Mutation by mutation: a minibinder for a peptidase S24/S26 domain

The target was the peptidase S24/S26A/S26B/S26C domain-containing protein from Candidatus Woesearchaeota archaeon.

Target sequence: MIKRFKVNGHSMEPAFYDGDNLIFSSLFFNLNEGDVIVFNSDGRDYLKRIKKAAGNQLVVSGDNKSHSRTFNISSNKIKGKLLMKY

Starting binder sequence: GRRREREADAAANARFRAFLRRHPTPEARRRYVREEERERIEAVAADPSLTPREKRRVERFLRRLGRLLRRARGAGRRVTDREVDRLMAEFARQ

Predicted complex (target, then binder):
Amino acid sequence: MIKRFKVNGHSMEPAFYDGDNLIFSSLFFNLNEGDVIVFNSDGRDYLKRIKKAAGNQLVVSGDNKSHSRTFNISSNKIKGKLLMKY
Amino acid sequence: GRRREREADAAANARFRAFLRRHPTPEARRRYVREEERERIEAVAADPSLTPREKRRVERFLRRLGRLLRRARGAGRRVTDREVDRLMAEFARQ
Repeated sequence: MIKRFKVNGHSMEPAFYDGDNLIFSSLFFNLNEGDVIVFNSDGRDYLKRIKKAAGNQLVVSGDNKSHSRTFNISSNKIKGKLLMKY
Repeated sequence: GRRREREADAAANARFRAFLRRHPTPEARRRYVREEERERIEAVAADPSLTPREKRRVERFLRRLGRLLRRARGAGRRVTDREVDRLMAEFARQ
């Protein structure tokens, strides 16, 4: 499945800015360090970059250190991986 | 709110103008878009978790989006949400 995602907030600056239009795919299963992903936690979608991957466990955070949270998640929480920004 | 939307629009336009300065000719803009398209298609082709049918569907979408982006960016404009919505609807029907 391919879906649009509009960036909300500043946690991924300077790579992505508030209001940027992104296209994500749920058809990708190759998850590597540096990939940008969307995951759901507690009913909210988060846009983050994979910083470390060890088996099914991922450390993800935003690119903007002053506005970024870090999450430790299982790969089964991933809703999609970035295909393109337009 | 309205103020935040205007600031985001202005920032997005400024970033797009910077792209145009880095790629000053229509051909340079199209070349950049073609390279991104190639990279994405190669990543899809290399994904062992996708069936051949899934690969073909996503590759078709990427080629159509790349064509749309080349047309718009080559002409020095941003692609519109309506143009992308049309492609998304086509993909959903397959």

All structures and binding outcomes here were computed, and none was checked by experiment.

1. The first variant introduced p.Arg4Lys into the starting binder, the initial baseline. Binder Arg4, in helix 1, had only grazed the target's Asn8 and Asp18. Predicted binding stayed level, and the baseline stood. The lysine hydrogen-bonded to target Asn8, but one exposed hydrogen bond probably added little, since water competes for such partners.

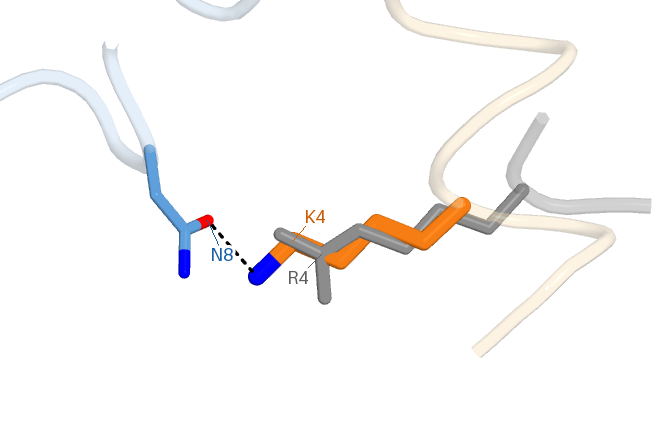
The p.Arg4Lys site near target Asn8, with the old side chain gray, the new one orange and target residues blue. Only one of the repeated predictions is pictured each time, with dashes for its possible hydrogen bonds; only those that persist from model to model count as bonds in the text.

2. In helix 4, p.Asp85Leu replaced an aspartate that formed a salt bridge with the target's Arg4. It brought no shift in predicted binding and was not kept. The leucine hardly reached that arginine, but binder Asp81 took over the salt bridge, which may have covered the loss.

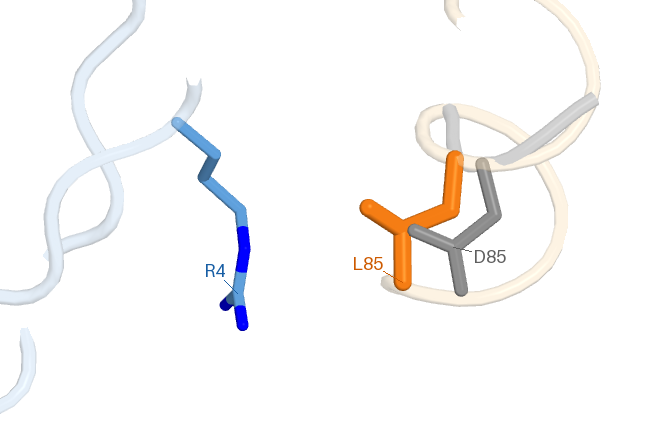
The p.Asp85Leu site with target Arg4.

3. This variant combined p.Pro48Asp, p.Phe91Tyr and p.Ala92Glu. Binder Pro48 had brushed the target's Asn30, Phe91 had packed on target Met1 and Ile2, and Ala92 had no steady contact. Relative to the baseline, it was predicted to be an equivalent binder and was set aside. Tyr91 still rested on target Ile2, while both new acids made only glancing contacts, apparently too little to matter.

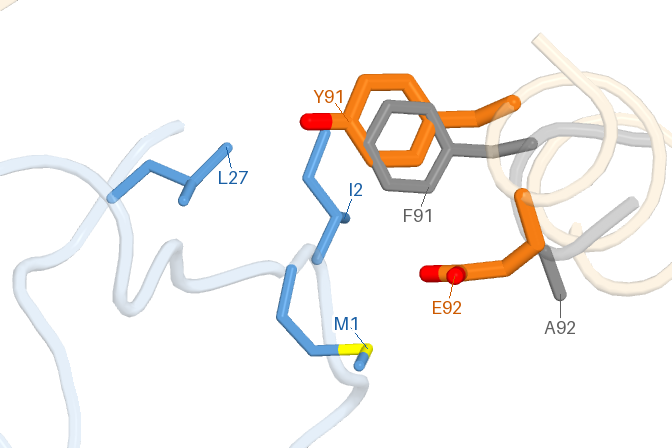
The p.Phe91Tyr and p.Ala92Glu sites with target Met1, Ile2 and Leu27.

4. Next came p.Arg15Glu, p.Ala46Gly and p.Phe91Tyr. Binder Arg15 had packed on the target's Tyr17 and paired with its Asp20, Ala46 had no steady contact, and Phe91 lay on target Met1 and Ile2. Predicted binding dropped, so the baseline stayed. Glu15 paired with target Lys85 but lost the arginine's contacts. Reversing a charge near an aspartate was a plausible cause, though the glycine could also have loosened helix 2.

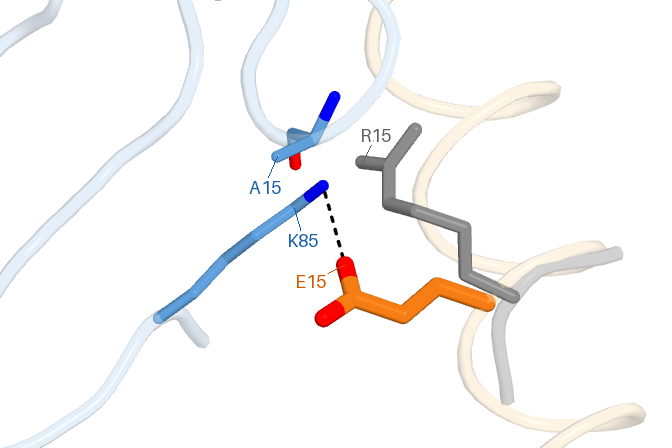
The p.Arg15Glu site with target Ala15 and Lys85.

5. On its own, p.Pro48Leu replaced the loop proline at the edge of the target's Asn30. The result was a decline in predicted binding, and it was discarded. The leucine packed on target Leu83, but the binder shifted position and its Arg15 lost target Tyr17 and Asp20. The new hydrophobic contact seemed to come at the expense of the original fit.

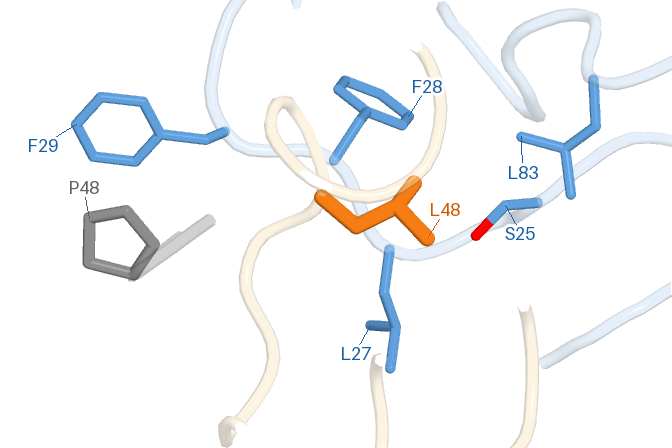
The p.Pro48Leu site with target Leu27, Phe28, Phe29 and Leu83.

6. The mutations p.Leu50Glu, p.Phe61Leu and p.Phe91Glu changed binder residues that had packed, respectively, on the target's Leu27, its Ile2 and Ile23, and its Met1 and Ile2. The variant was modelled as binding about as well as the baseline, which remained. Glu91 lost contact and Leu61 kept only target Ile2, but Glu50 packed on target Phe28 and hydrogen-bonded to the backbone of target Phe29. Binder Leu65 also picked up target Ile23, so gains may have balanced losses.

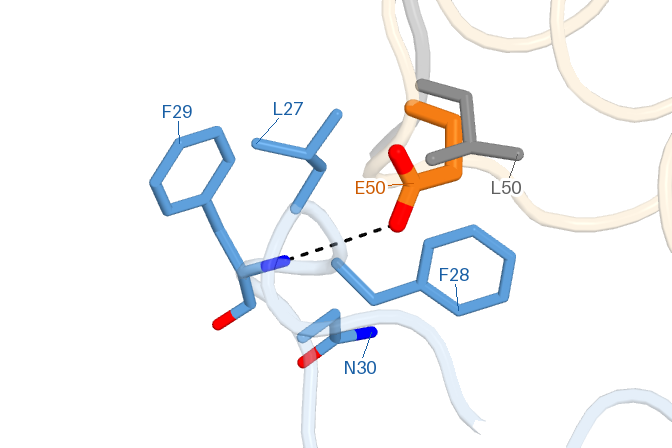
The p.Leu50Glu site with target Leu27, Phe28, Phe29 and Asn30.

7. This variant carried p.Glu36Lys, p.Leu65Gln and p.Phe91Met. Binder Glu36 had skimmed the target's Met84, Leu65 had packed against it, and Phe91 had covered target Met1 and Ile2. Predicted binding fell sharply, and the variant was dropped. No reliable binding arrangement emerged, so there were no new contacts to read. A polar glutamine would be expected to suit a methionine poorly, but no single mutation could be blamed.

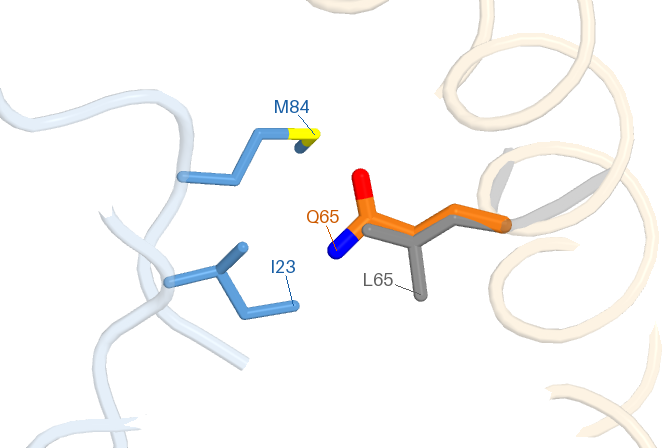
The p.Leu65Gln site with target Ile23 and Met84.

8. In helix 1, p.Ala8Leu enlarged a residue that had only just reached the target's Asp18. It gave an improvement in predicted binding and became the new baseline. The leucine packed on target Asp18 and Gly19, probably filling space that alanine had left open. Even a polar loop offers carbon atoms to pack against, and glycine leaves its backbone accessible.

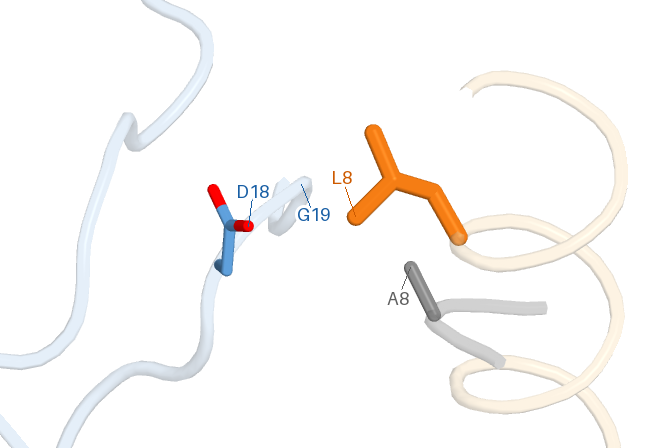
The p.Ala8Leu site with target Asp18 and Gly19.

9. In helix 4, p.Val84Ala trimmed a valine that packed on the target's Tyr86. It made the binder a far poorer one in the prediction and was rejected. Alanine still touched the tyrosine, while binder Val44 and Leu50 lost target Phe28. The contacts did not fully explain so large a fall, but valine's bulk may have helped seat the helix.

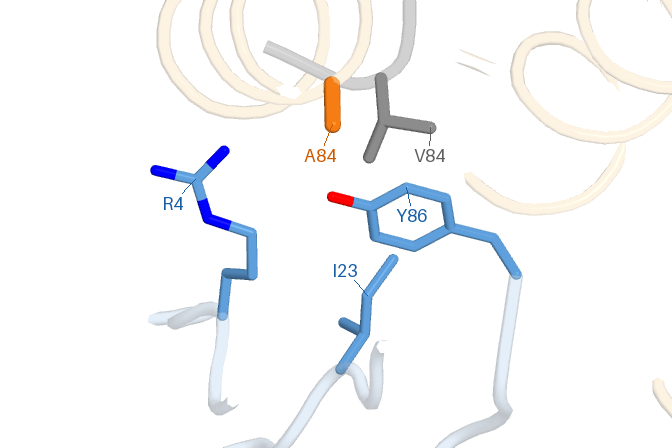
The p.Val84Ala site with target Arg4, Ile23 and Tyr86.

10. Here p.Leu8Arg, p.Leu62Ile and p.Met88Lys came together. Binder Leu8 had lain on the target's Asp18 and Gly19, Leu62 on its Leu83, and Met88 on its Ile2, Lys3 and Arg4. Predicted binding held steady, leaving the baseline in place. Arg8 packed on target Lys6, hydrogen-bonded to the target's Val7 backbone and formed a salt bridge with its Asp18. These gains may have offset looser packing by Ile62 and the positive charge of Lys88 near target Arg4.

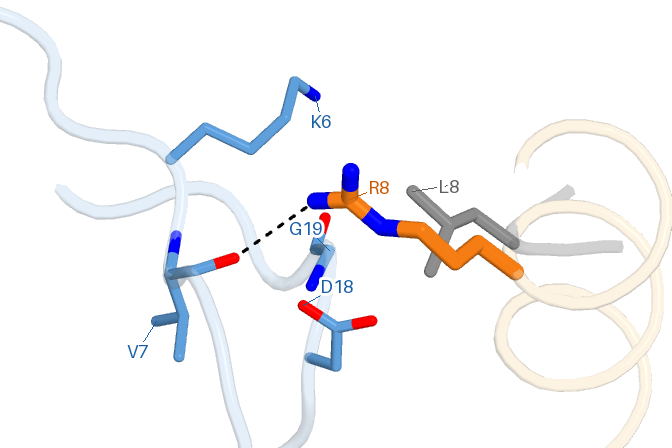
The p.Leu8Arg site with target Lys6, Val7, Asp18 and Gly19.

11. The mutation p.Phe19Asp altered a helix 1 residue with no steady target contact. A steep decline in predicted binding followed, and it was not kept. The aspartate made no lasting contact either, yet binder Leu8, Leu50 and Val58 lost packing on the target's Gly19, Phe28 and Leu83, respectively. The phenylalanine may have supported the binder's own core, where a charge would be disruptive.

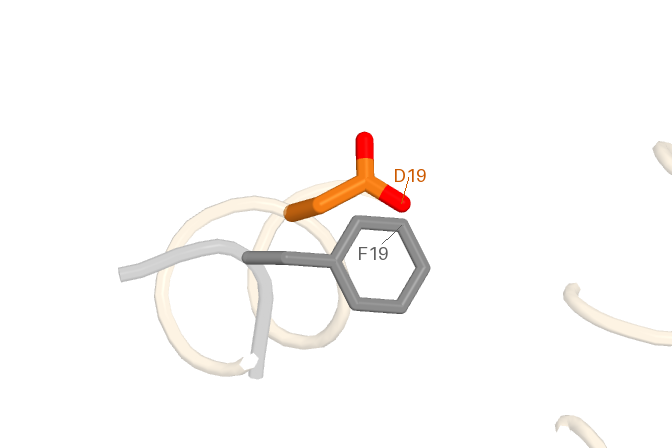
The p.Phe19Asp site, with no target residue close enough to draw.

12. This variant joined p.Phe61Leu, p.Arg73Leu and p.Phe91Ile. Binder Phe61 had packed on the target's Ile2, Ile23 and Leu83, Arg73 had grazed its Lys85 and Tyr86, and Phe91 had rested on its Ile2. Against the baseline, it was predicted to be a much poorer binder and was discarded. Leu61 lost target Ile23, Leu73 lost contact, and Ile91 made only faint contacts. The losses perhaps accumulated, since p.Phe61Leu had been tolerated in variant 6.

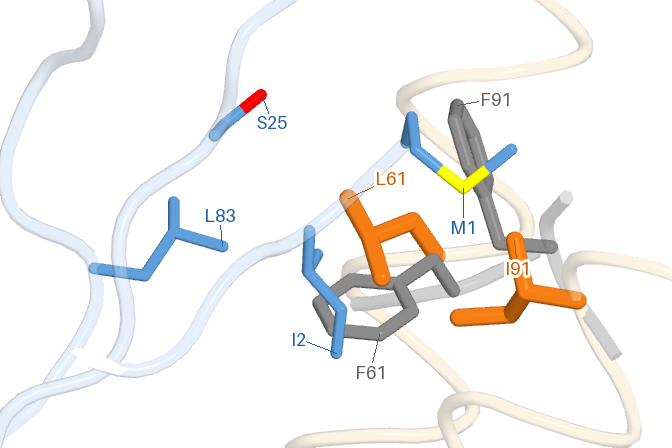
The p.Phe61Leu and p.Phe91Ile sites with target Met1, Ile2, Ser25 and Leu83.

13. Next were p.Pro48Asp, p.Arg57Gly and p.Met88Ile. Binder Pro48 had brushed the target's Asn30, Arg57 had no steady contact, and Met88 had packed on target Ile2, Lys3 and Arg4. Predicted binding rose, and all three mutations entered the baseline. Ile88 kept target Ile2 and Lys3, while Asp48 and Gly57 added no direct contact. Binder Asp47 gained a hydrogen bond to target Asn30, and Leu65 and Asp81 gained packing on target Ile23 and Arg4. This suggested a better overall seating that could not be credited to one mutation.

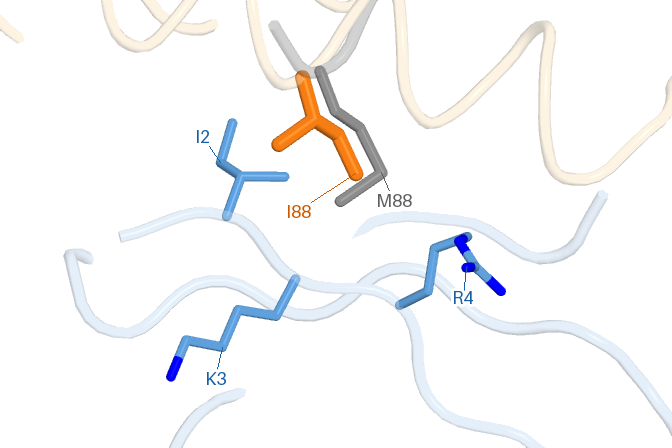
The p.Met88Ile site with target Ile2, Lys3 and Arg4.

14. The mutations p.Glu36Val, p.Asp48Ile and p.Arg73Leu each made a charged residue hydrophobic. Binder Glu36 had packed on the target's Met84, Asp48 had skirted its Asn30, and Arg73 had hydrogen-bonded to its Tyr86 backbone. The outcome was a decline in predicted binding, so the baseline held. Val36 scarcely reached target Met84, Ile48 gained nothing, and Leu73 lost a hydrogen bond that its side chain could not make. Any of these may have contributed.

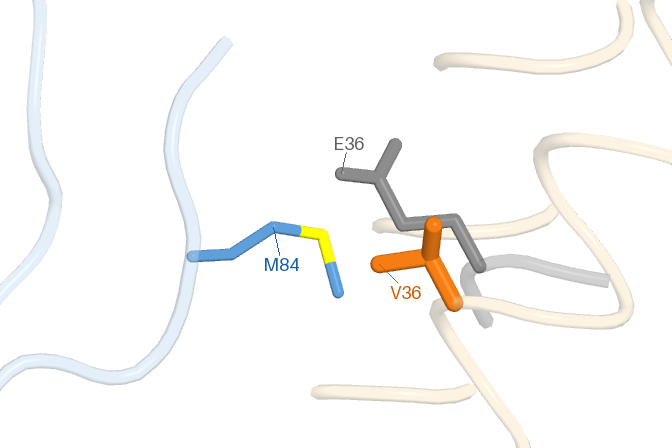
The p.Glu36Val site with target Met84.

15. This variant combined p.Arg22Glu, p.Arg40Ala and p.Phe91Tyr. Binder Arg22 had no steady contact, Arg40 had hydrogen-bonded to the target's Leu83 backbone and packed on its Met84, and Phe91 lay on its Ile2. The model rated it a better binder, and it became the baseline. Glu22 stayed clear of the target, Ala40 kept only light contact, Tyr91 held target Ile2, and binder Leu62 gained target Met84. With other contacts lost, the cause was unclear, though less positive charge may have suited a target surface bearing several lysines.

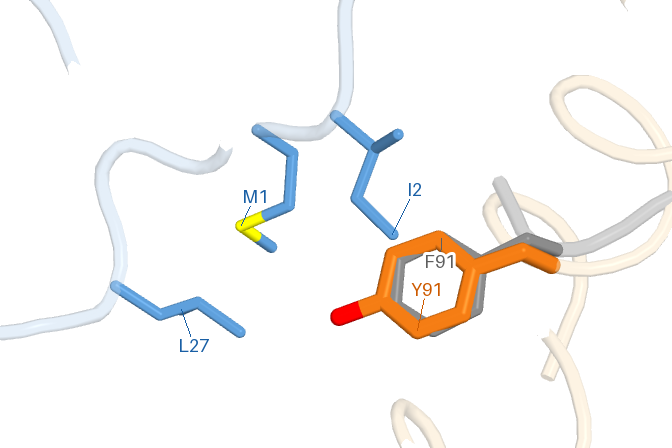
The p.Phe91Tyr site with target Met1, Ile2 and Leu27.

16. In helix 1, p.Ala14Arg replaced an alanine with no steady target contact. Predicted binding stayed level, and the mutation was left behind. The arginine found no partner and no other contact changed, as would be expected if it faced solvent.

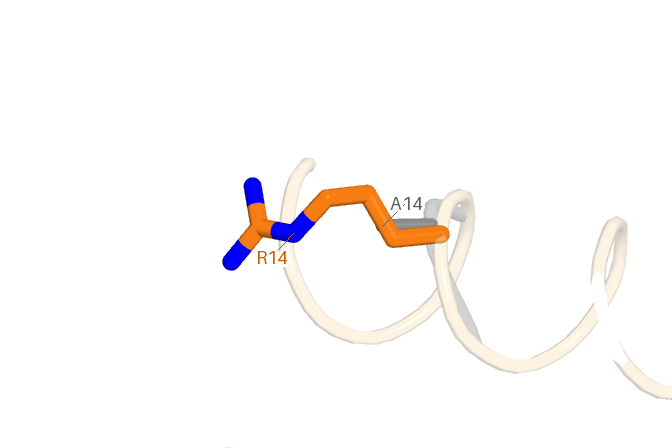
The p.Ala14Arg site, with no target residue near enough to show.

17. Then came p.Ala11Ser, p.Leu50Phe and p.Val79Pro. Binder Ala11 had grazed the target's Asp18, Leu50 had packed on its Leu27 and Phe28, and Val79 on its Tyr86. They produced a decline in predicted binding and were not adopted. Ser11 gained a hydrogen bond to the target's Asp18 backbone, but Phe50 lost target Leu27. Pro79 still touched target Tyr86, yet binder Asp81 lost its hydrogen bond to that tyrosine, possibly because proline constrained the adjoining loop.

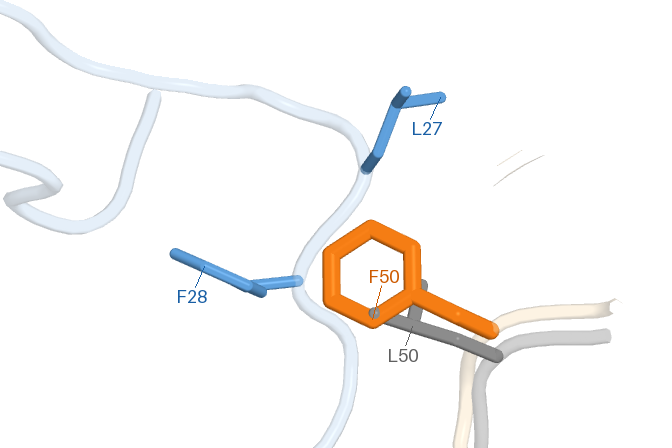
The p.Leu50Phe site with target Leu27 and Phe28.

18. In helix 3, p.Pro52Glu changed a residue with no lasting target contact. The variant was predicted to be an equivalent binder, and the baseline stood. The glutamate also stayed clear of the target, and new packing of binder Asp47 on target Phe28 apparently counted for little.

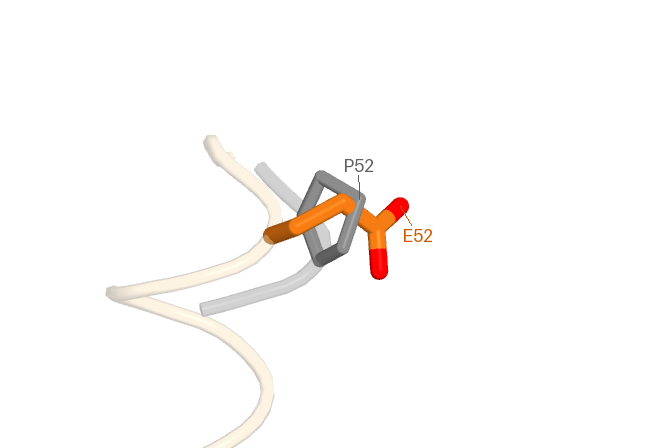
The p.Pro52Glu site, with no target residue close enough to draw.

The best design was variant 15, carrying p.Ala8Leu, p.Arg22Glu, p.Arg40Ala, p.Pro48Asp, p.Arg57Gly, p.Met88Ile and p.Phe91Tyr. It was predicted to bind far better than the starting design, with a confidently modelled interface.

Final binder sequence: GRRRERELDAAANARFRAFLREHPTPEARRRYVREEEREAIEAVAADDSLTPREKRGVERFLRRLGRLLRRARGAGRRVTDREVDRLIAEYARQ

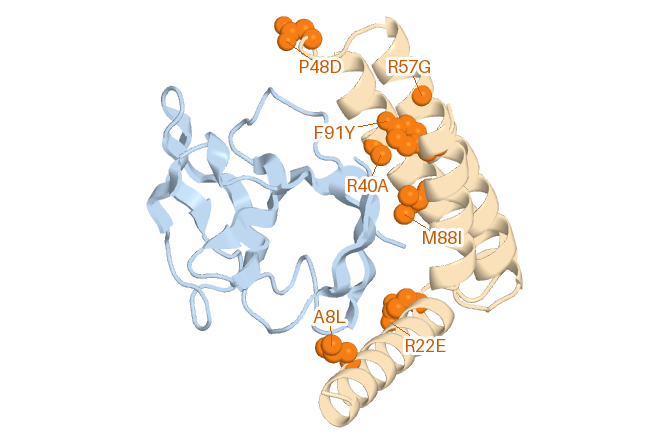
The final complex, with the target pale blue, the binder pale orange and side chains that differ from the start as orange spheres.

On this target, the predictions favored hydrophobic packing along the strands. Binder Val58, Leu62 and Leu65 covered the target's Leu83 and Met84, while Phe61, Ile88 and Tyr91 gathered around its Ile2, with position 91 tolerating some variety. Binder Leu69, Val79 and Val84 met target Tyr86, and Leu50 lay on target Leu27 and Phe28. Position 8 did better with a side chain longer than alanine against target Asp18 and Gly19, and leucine there was the only improvement isolated to one mutation.

Around this packing, the favored design matched charges. Binder Arg4 and Arg15 paired with the target's Asp18 and Asp20, Asp81 and Asp85 with its Arg4, and Asp47 with its Lys81, although Asp85 proved replaceable. Binder Asp48, Ser49 and Arg73 supplied hydrogen bonds to target Asn30 and the backbones of target Phe29 and Tyr86.

The predictions argued most clearly against shrinking binder Val84 to alanine, replacing Phe19 with aspartate, or putting leucine at position 48. On weaker evidence from combined mutations, they also disfavored reversing the charge of binder Arg15, making Leu65 polar, and giving up Glu36 or Arg73.